Scientist: This site mixes greasy side chains with charged and polar ones, so a binder has to cover the former without stranding the latter away from water. The target is the adaptor protein ClpS core domain-containing protein from flowering plants (Mesangiospermae), and the binder is a 90-residue minibinder.

Target: MAMPIAGLGKGGGVLDKPVIEKTTPGRESEFDLRKSRKLSPPFRVMLHNDNYNKREYVVQVLMKVIPGMTLDNAVNIMQEAHYNGLSMVIVCGQSDAEEHCTQLRGNGLLSTIEPASGGC

Starting binder: PLSEEEKRETAILAIALFRLMDLDEVSEEDKMRAYQLIMKYAPILHEALIATFGELGSPEFSREVDEAVKNMSLEEIDEKLEEYRKIYNQ

The predicted pose of the binder on its target:
Amino acid sequence: MAMPIAGLGKGGGVLDKPVIEKTTPGRESEFDLRKSRKLSPPFRVMLHNDNYNKREYVVQVLMKVIPGMTLDNAVNIMQEAHYNGLSMVIVCGQSDAEEHCTQLRGNGLLSTIEPASGGC
Amino acid sequence: PLSEEEKRETAILAIALFRLMDLDEVSEEDKMRAYQLIMKYAPILHEALIATFGELGSPEFSREVDEAVKNMSLEEIDEKLEEYRKIYNQ
């Protein structure tokens, strides 16, 4: 809420662009595009750093929960989360992403999902 | 392919490498070498860890990991994993 609107305040006095162009009302708010994105948009499953779980446990959970996860990928995901605070685990459909996130969190890991439609 | 006992021994060494990466008393140089060994042997470590998932928390398994961490150098772990990699590739 406050983040999107509060950010515009810093932009200064160019009211004609920040208000309308930032929201692009009417064009992409059409039900067809939004419904299509909600029904099947790709989501990123993210792993956050935590200081509680041992490295081998994080890797084991990734290999157990995520289909097709190899040891080398799991180790790199774990290391990236450790050093950068956050790592991307997998990109998949919303249902699968929610299920994977639930499984990761159920095993004690810190995981979230986010839409992947805005990029790679 | 590795026998079931060879997979178990490989899994013990894999977990030992992960523990070396976590221990504060291990130098940053040795932690990096442990990571490099994990990446070097990743295919056989993967197979071994999958095969032994049911054991990985057991007290017996944990004692064997502790003995490896205490008693084996990174060079010895490398040599043993190389032996198993050769068997795996046959």

How do they meet?

Colleague: All structures and outcomes here come from computation, not experiment. Binder helix 1 lies against target R55, E56 and V59, while helix 2 covers target M63, L71 and V75. Each trial is compared with the parent sequence, the best design up to that point.

Scientist: What happens with M21->L and D22->Q in helix 1?

Colleague: The pair is predicted to diminish binding sharply, and no reliable complex emerges. In the parent, binder M21 rests on target R55 and Q79, and binder D22 forms a salt bridge with R55. Glutamine cannot supply that charge, though the leucine may also contribute.

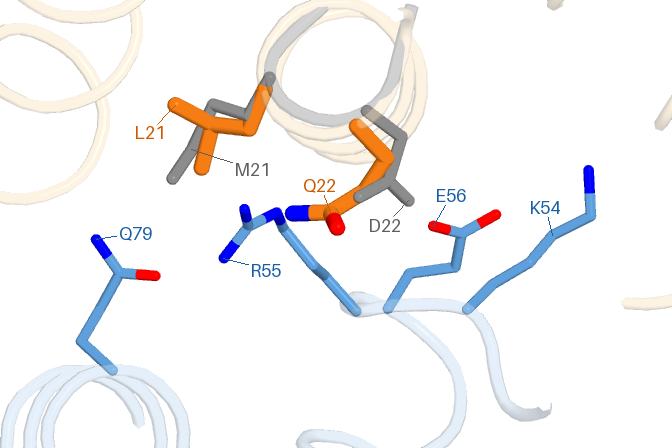
M21->L and D22->Q overlaid on the parent pose near target R55 and Q79, with old side chains gray, new ones orange and target residues blue. Dashes in these pictures mark polar contacts in a single prediction; only those that persist from model to model count as bonds in the text.

Scientist: And A42->P with L45->R in helix 2?

Colleague: This is computed to be strongly unfavorable, leaving the pose uncertain. Binder A42 grazes target L71 and D72, and binder L45 sits against L71. Proline can disrupt a helix and arginine brings charge to a hydrophobic contact, so either could be responsible.

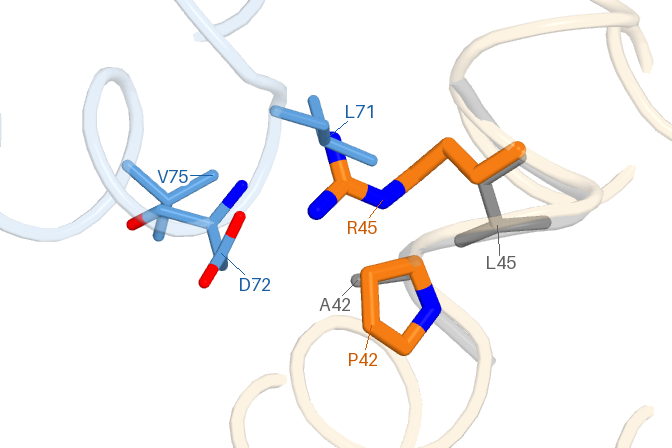
A42->P and L45->R overlaid on the parent pose beside target L71, D72 and V75.

Scientist: What about M39->I alone?

Colleague: It is predicted to diminish binding. Methionine in binder helix 2 spans target D72 and V75, whereas isoleucine keeps only D72. The shorter, branched side chain probably lacks the reach.

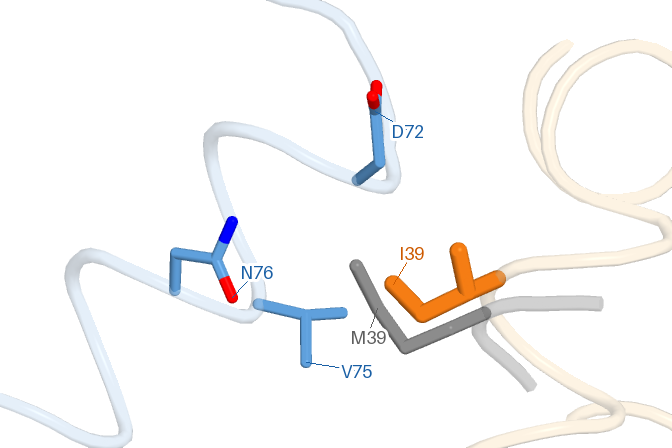
M39->I with target D72, V75 and N76.

Scientist: How does D22->Y fare alongside H46->M?

Colleague: Together they are computed to be very unfavorable, with no dependable placement of the binder. Binder H46, in helix 2, nestles among target M63, T70 and L71 and hydrogen bonds to the L71 backbone. Methionine cannot replace that bond, nor tyrosine the salt bridge to target R55, so there are two plausible causes.

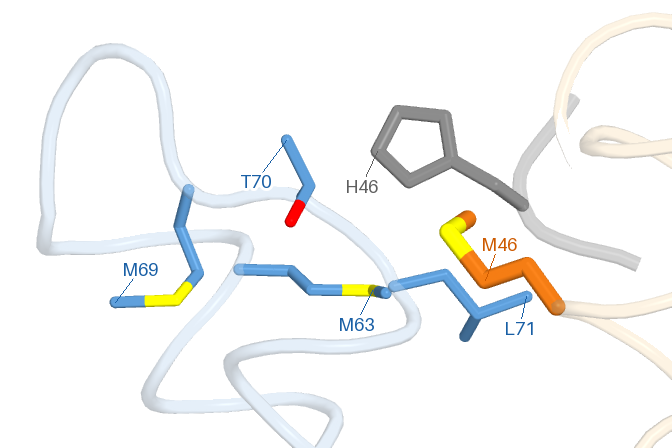
H46->M near target M63, T70 and L71.

Scientist: Suppose the only substitution is H46->L.

Colleague: That alone is predicted to diminish binding greatly, and the pose is again unresolved. Leucine is hydrophobic but offers nothing to the backbone of target L71. I infer that this spot needs histidine's hydrogen bond, its flat shape, or both.

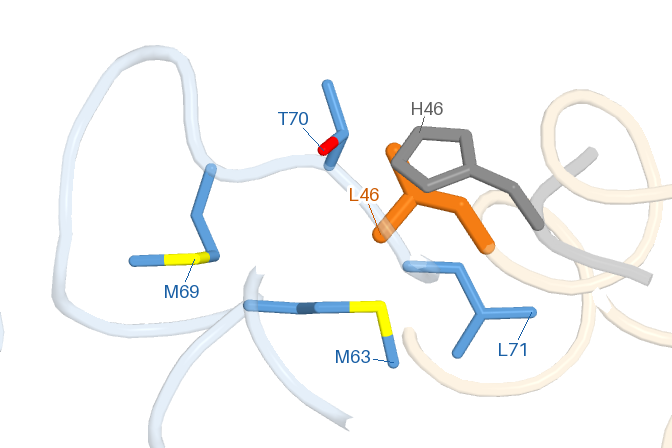
H46->L beside target M63, T70 and L71.

Scientist: What about Y35->W with H46->T?

Colleague: The result is computed to be strongly unfavorable, with no trustworthy complex. Binder Y35, in helix 2, lies on target V75 and hydrogen bonds to N76. Tryptophan may crowd that spot, and threonine, although polar, may be too short to replace histidine. Their effects cannot be separated.

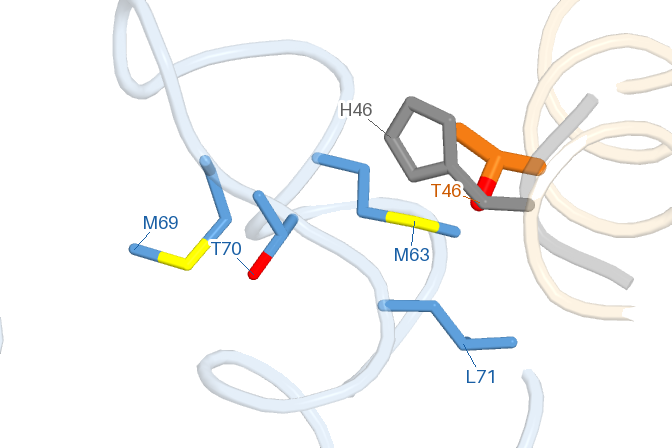
H46->T with target M63, T70 and L71.

Scientist: And D22->S with Y35->V?

Colleague: A large loss again: they are predicted to diminish binding, and no clear pose remains. Serine lacks the charge that pairs with target R55, while valine lacks the ring and hydroxyl that meet target V75 and N76. Either loss might matter.

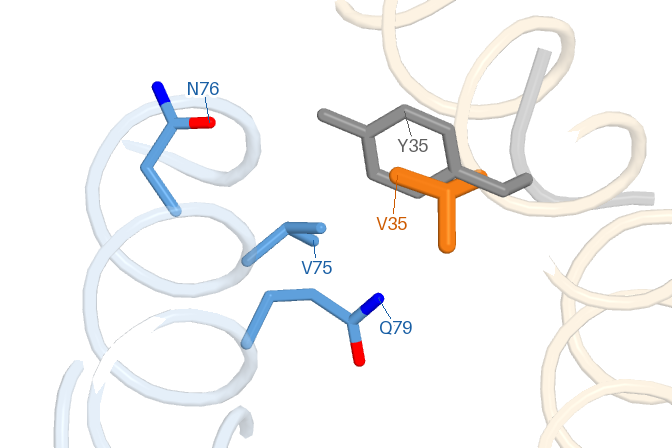
Y35->V near target V75, N76 and Q79.

Scientist: What does Y35->F do?

Colleague: It is predicted to leave binding about the same. Phenylalanine gives up the hydrogen bond to target N76, stays on V75 and also touches Q79. The hydroxyl seems dispensable when the ring remains. With no clear gain, the parent keeps tyrosine.

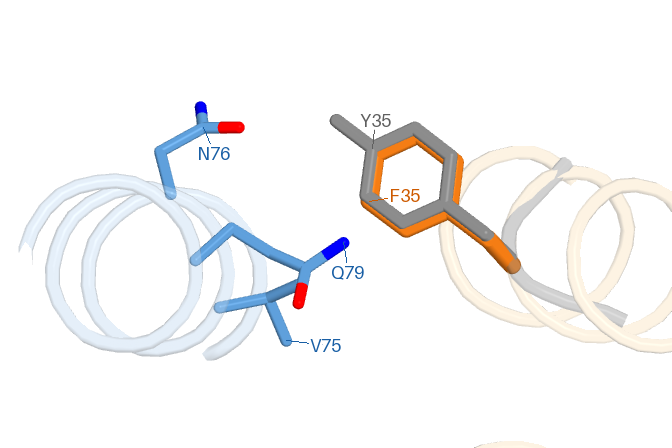
Y35->F with target V75, N76 and Q79.

Scientist: How about T52->N in helix 2?

Colleague: This one is predicted to boost binding, and it enters the parent sequence. Neither threonine nor asparagine makes a lasting contact with the target. Elsewhere, the backbone of binder M21 gains a hydrogen bond to target R55. The effect may be indirect, but the contacts don't show how it arises.

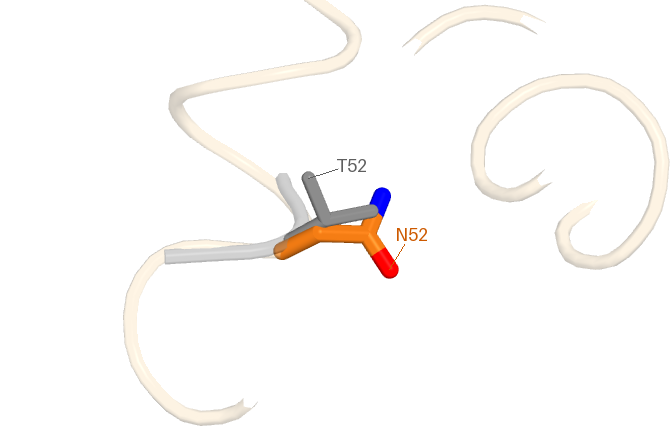
T52->N, with no target residue near enough to draw.

Scientist: What follows from F18->G and M21->V?

Colleague: They are computed to be highly unfavorable, and the binder has no convincing pose. In this parent, binder F18 in helix 1 touches target R55, E56, V59, L71 and V75, and binder M21 leans on R55. Glycine removes the side chain and can loosen a helix, while valine has less reach than methionine. Both could weaken this face.

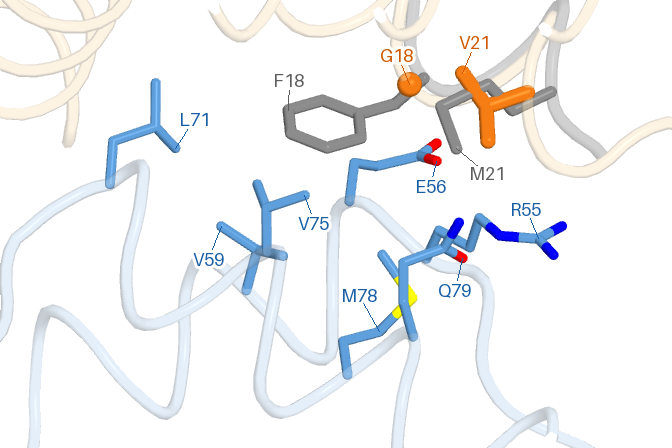
F18->G and M21->V overlaid on the parent pose near target R55, E56, V59, L71 and V75.

Scientist: And D22->R combined with Y35->F?

Colleague: That combination is predicted to diminish binding severely, with no reliable pose. Binder D22 now both pairs with the charge of target R55 and hydrogen bonds to its backbone, and arginine would put two positive charges together. Since Y35->F was neutral in the earlier parent, the charge reversal is the likelier cause, though it is not tested alone.

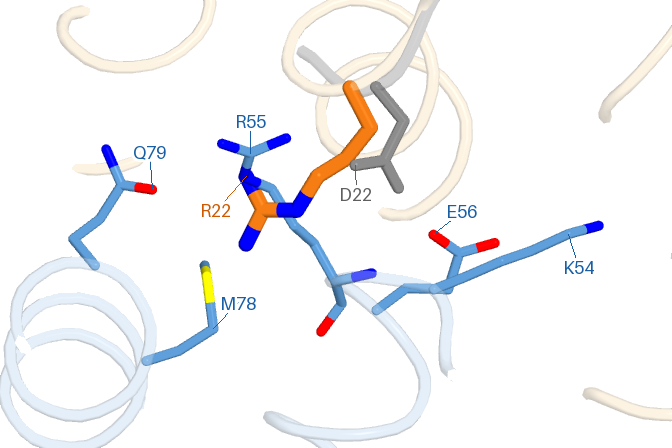
D22->R overlaid on the parent pose near target K54, R55 and E56.

Scientist: What about I38->N and I50->M, both in helix 2?

Colleague: They are computed to be very unfavorable. Yet binder position 38 skims target L71 and V75 before and after, and position 50 stays on target M63. A polar amide may be costly beside those greasy residues, but the contacts don't explain so large a drop.

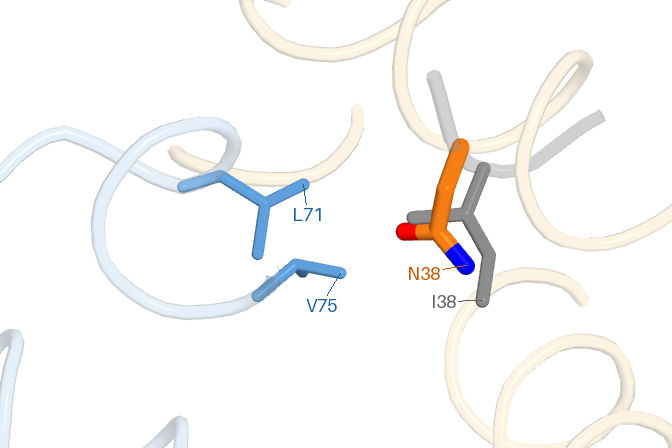
I38->N beside target L71 and V75.

Scientist: How do F18->L and F53->M fare?

Colleague: They are predicted to boost binding greatly, and both join T52->N in the parent sequence. Binder L18 keeps only target E56 and V59 from phenylalanine's broader footprint. In helix 2, F53 lay against target Q60 and K64, whereas M53 just brushes Q60 and M63. Meanwhile binder I38 settles onto target L71, and binder M21 trades packing on target R55 for Q79. Removing two bulky rings may let the helices seat better, but neither substitution can be credited separately.

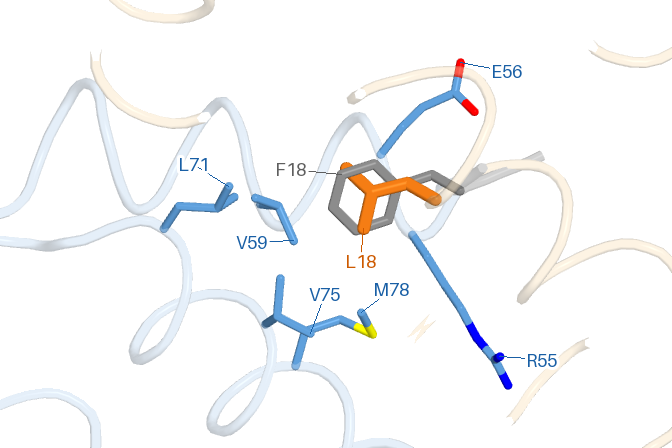
F18->L with target R55, E56, V59, L71 and V75.

Scientist: What does D22->N do by itself?

Colleague: It is computed to be strongly unfavorable. Asparagine still touches target R55 and hydrogen bonds to it, but the salt bridge and the bond to its backbone are gone. Because the two side chains are so similar in size, the negative charge looks important.

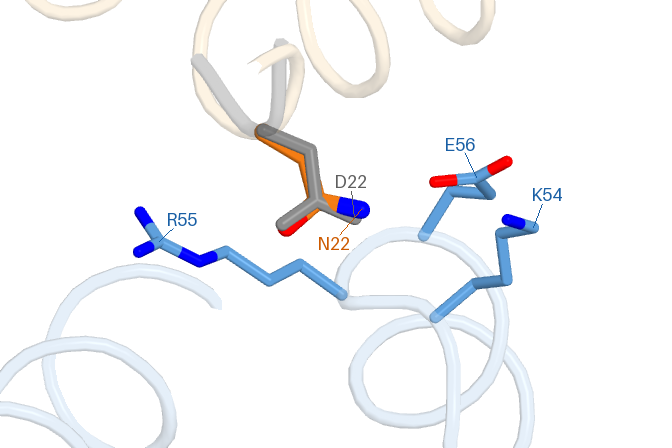
D22->N near target K54, R55 and E56.

Scientist: And I38->L with A42->D?

Colleague: The pair is predicted to diminish binding substantially. Binder L38 only grazes target L71, where isoleucine sat firmly. Binder D42 gains a hydrogen bond to the backbone of target D72 but puts two acids side by side, and binder H46 loses its packing on target L71. Repulsion, looser packing or both may outweigh the new bond.

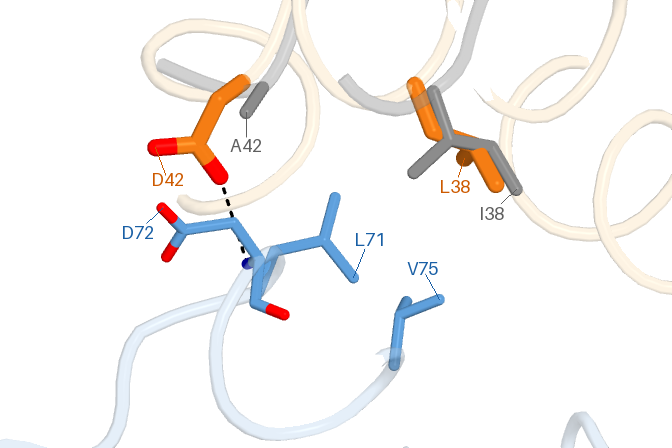
I38->L and A42->D with target L71, D72 and V75.

Scientist: What about R19->M and D22->E in helix 1?

Colleague: They are computed to be unfavorable. In this parent, binder R19 has a salt bridge with target E56, which methionine hardly touches. Binder E22 keeps the hydrogen bond to the backbone of target R55, but loses the salt bridge and lies near the like charge of E56. Two ion pairs vanish together, so neither substitution can take the blame alone.

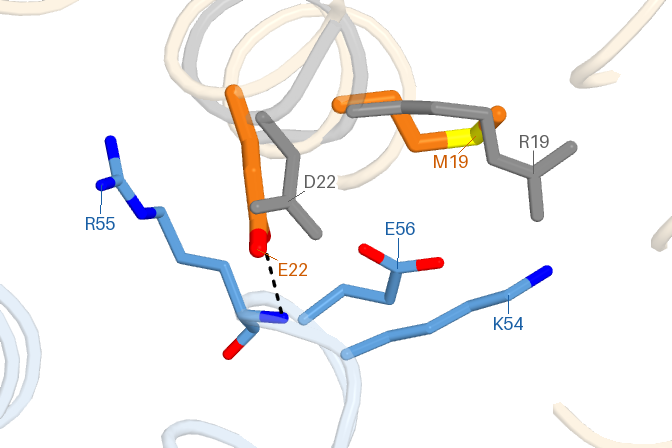
R19->M and D22->E near target K54, R55 and E56.

Scientist: And L45->M?

Colleague: It is computed to be roughly neutral. Both side chains rest on target L71, suggesting that this contact tolerates some variety in hydrophobic shape. The parent keeps leucine.

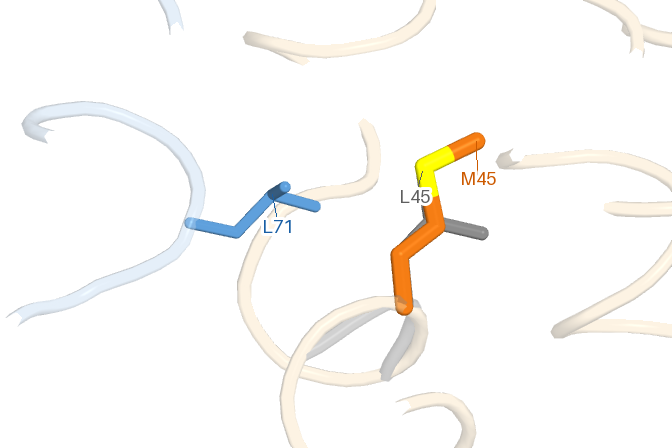
L45->M beside target L71.

Scientist: Which design comes out best overall?

Colleague: The one carrying F18->L, T52->N and F53->M. It is predicted to bind far better than the starting design, with a confidently modelled interface.

Final binder: PLSEEEKRETAILAIALLRLMDLDEVSEEDKMRAYQLIMKYAPILHEALIANMGELGSPEFSREVDEAVKNMSLEEIDEKLEEYRKIYNQ

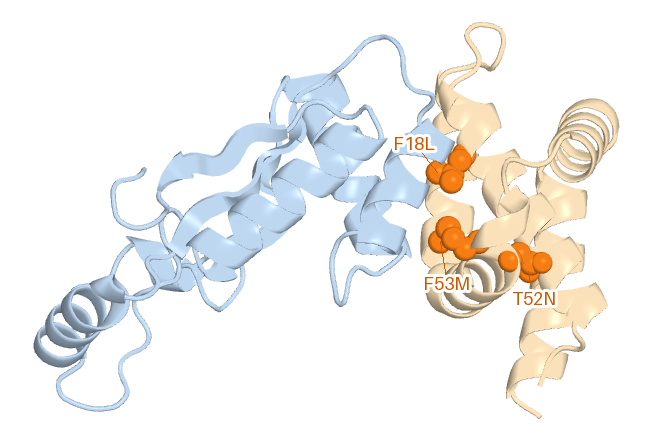
The whole final complex, with the target pale blue, the binder pale orange and side chains that differ from the start as orange spheres.

Scientist: So what does this target want from a binder?

Colleague: The predictions favor hydrophobic packing held by a few well-placed polar contacts. Binder D22 supplies a short acid for target R55, and binder H46 fits among target M63, T70 and L71 while bonding to the backbone. Every variant that changes either does worse. Binder R19 pairs with target E56, though its value is not isolated.

Around target L71 and V75, the predictions favor tyrosine or phenylalanine at binder position 35, isoleucine at 38, methionine's reach at 39, and leucine or methionine at 45. They also prefer leucine at 18 together with methionine at 53 over two phenylalanines, and asparagine at 52, outside the interface.

Avoid removing the charge at 22 or making 46 purely hydrophobic. On the weaker evidence of paired substitutions, also avoid glycine at 18, proline or an acid at 42, and polar side chains at 38 or 45.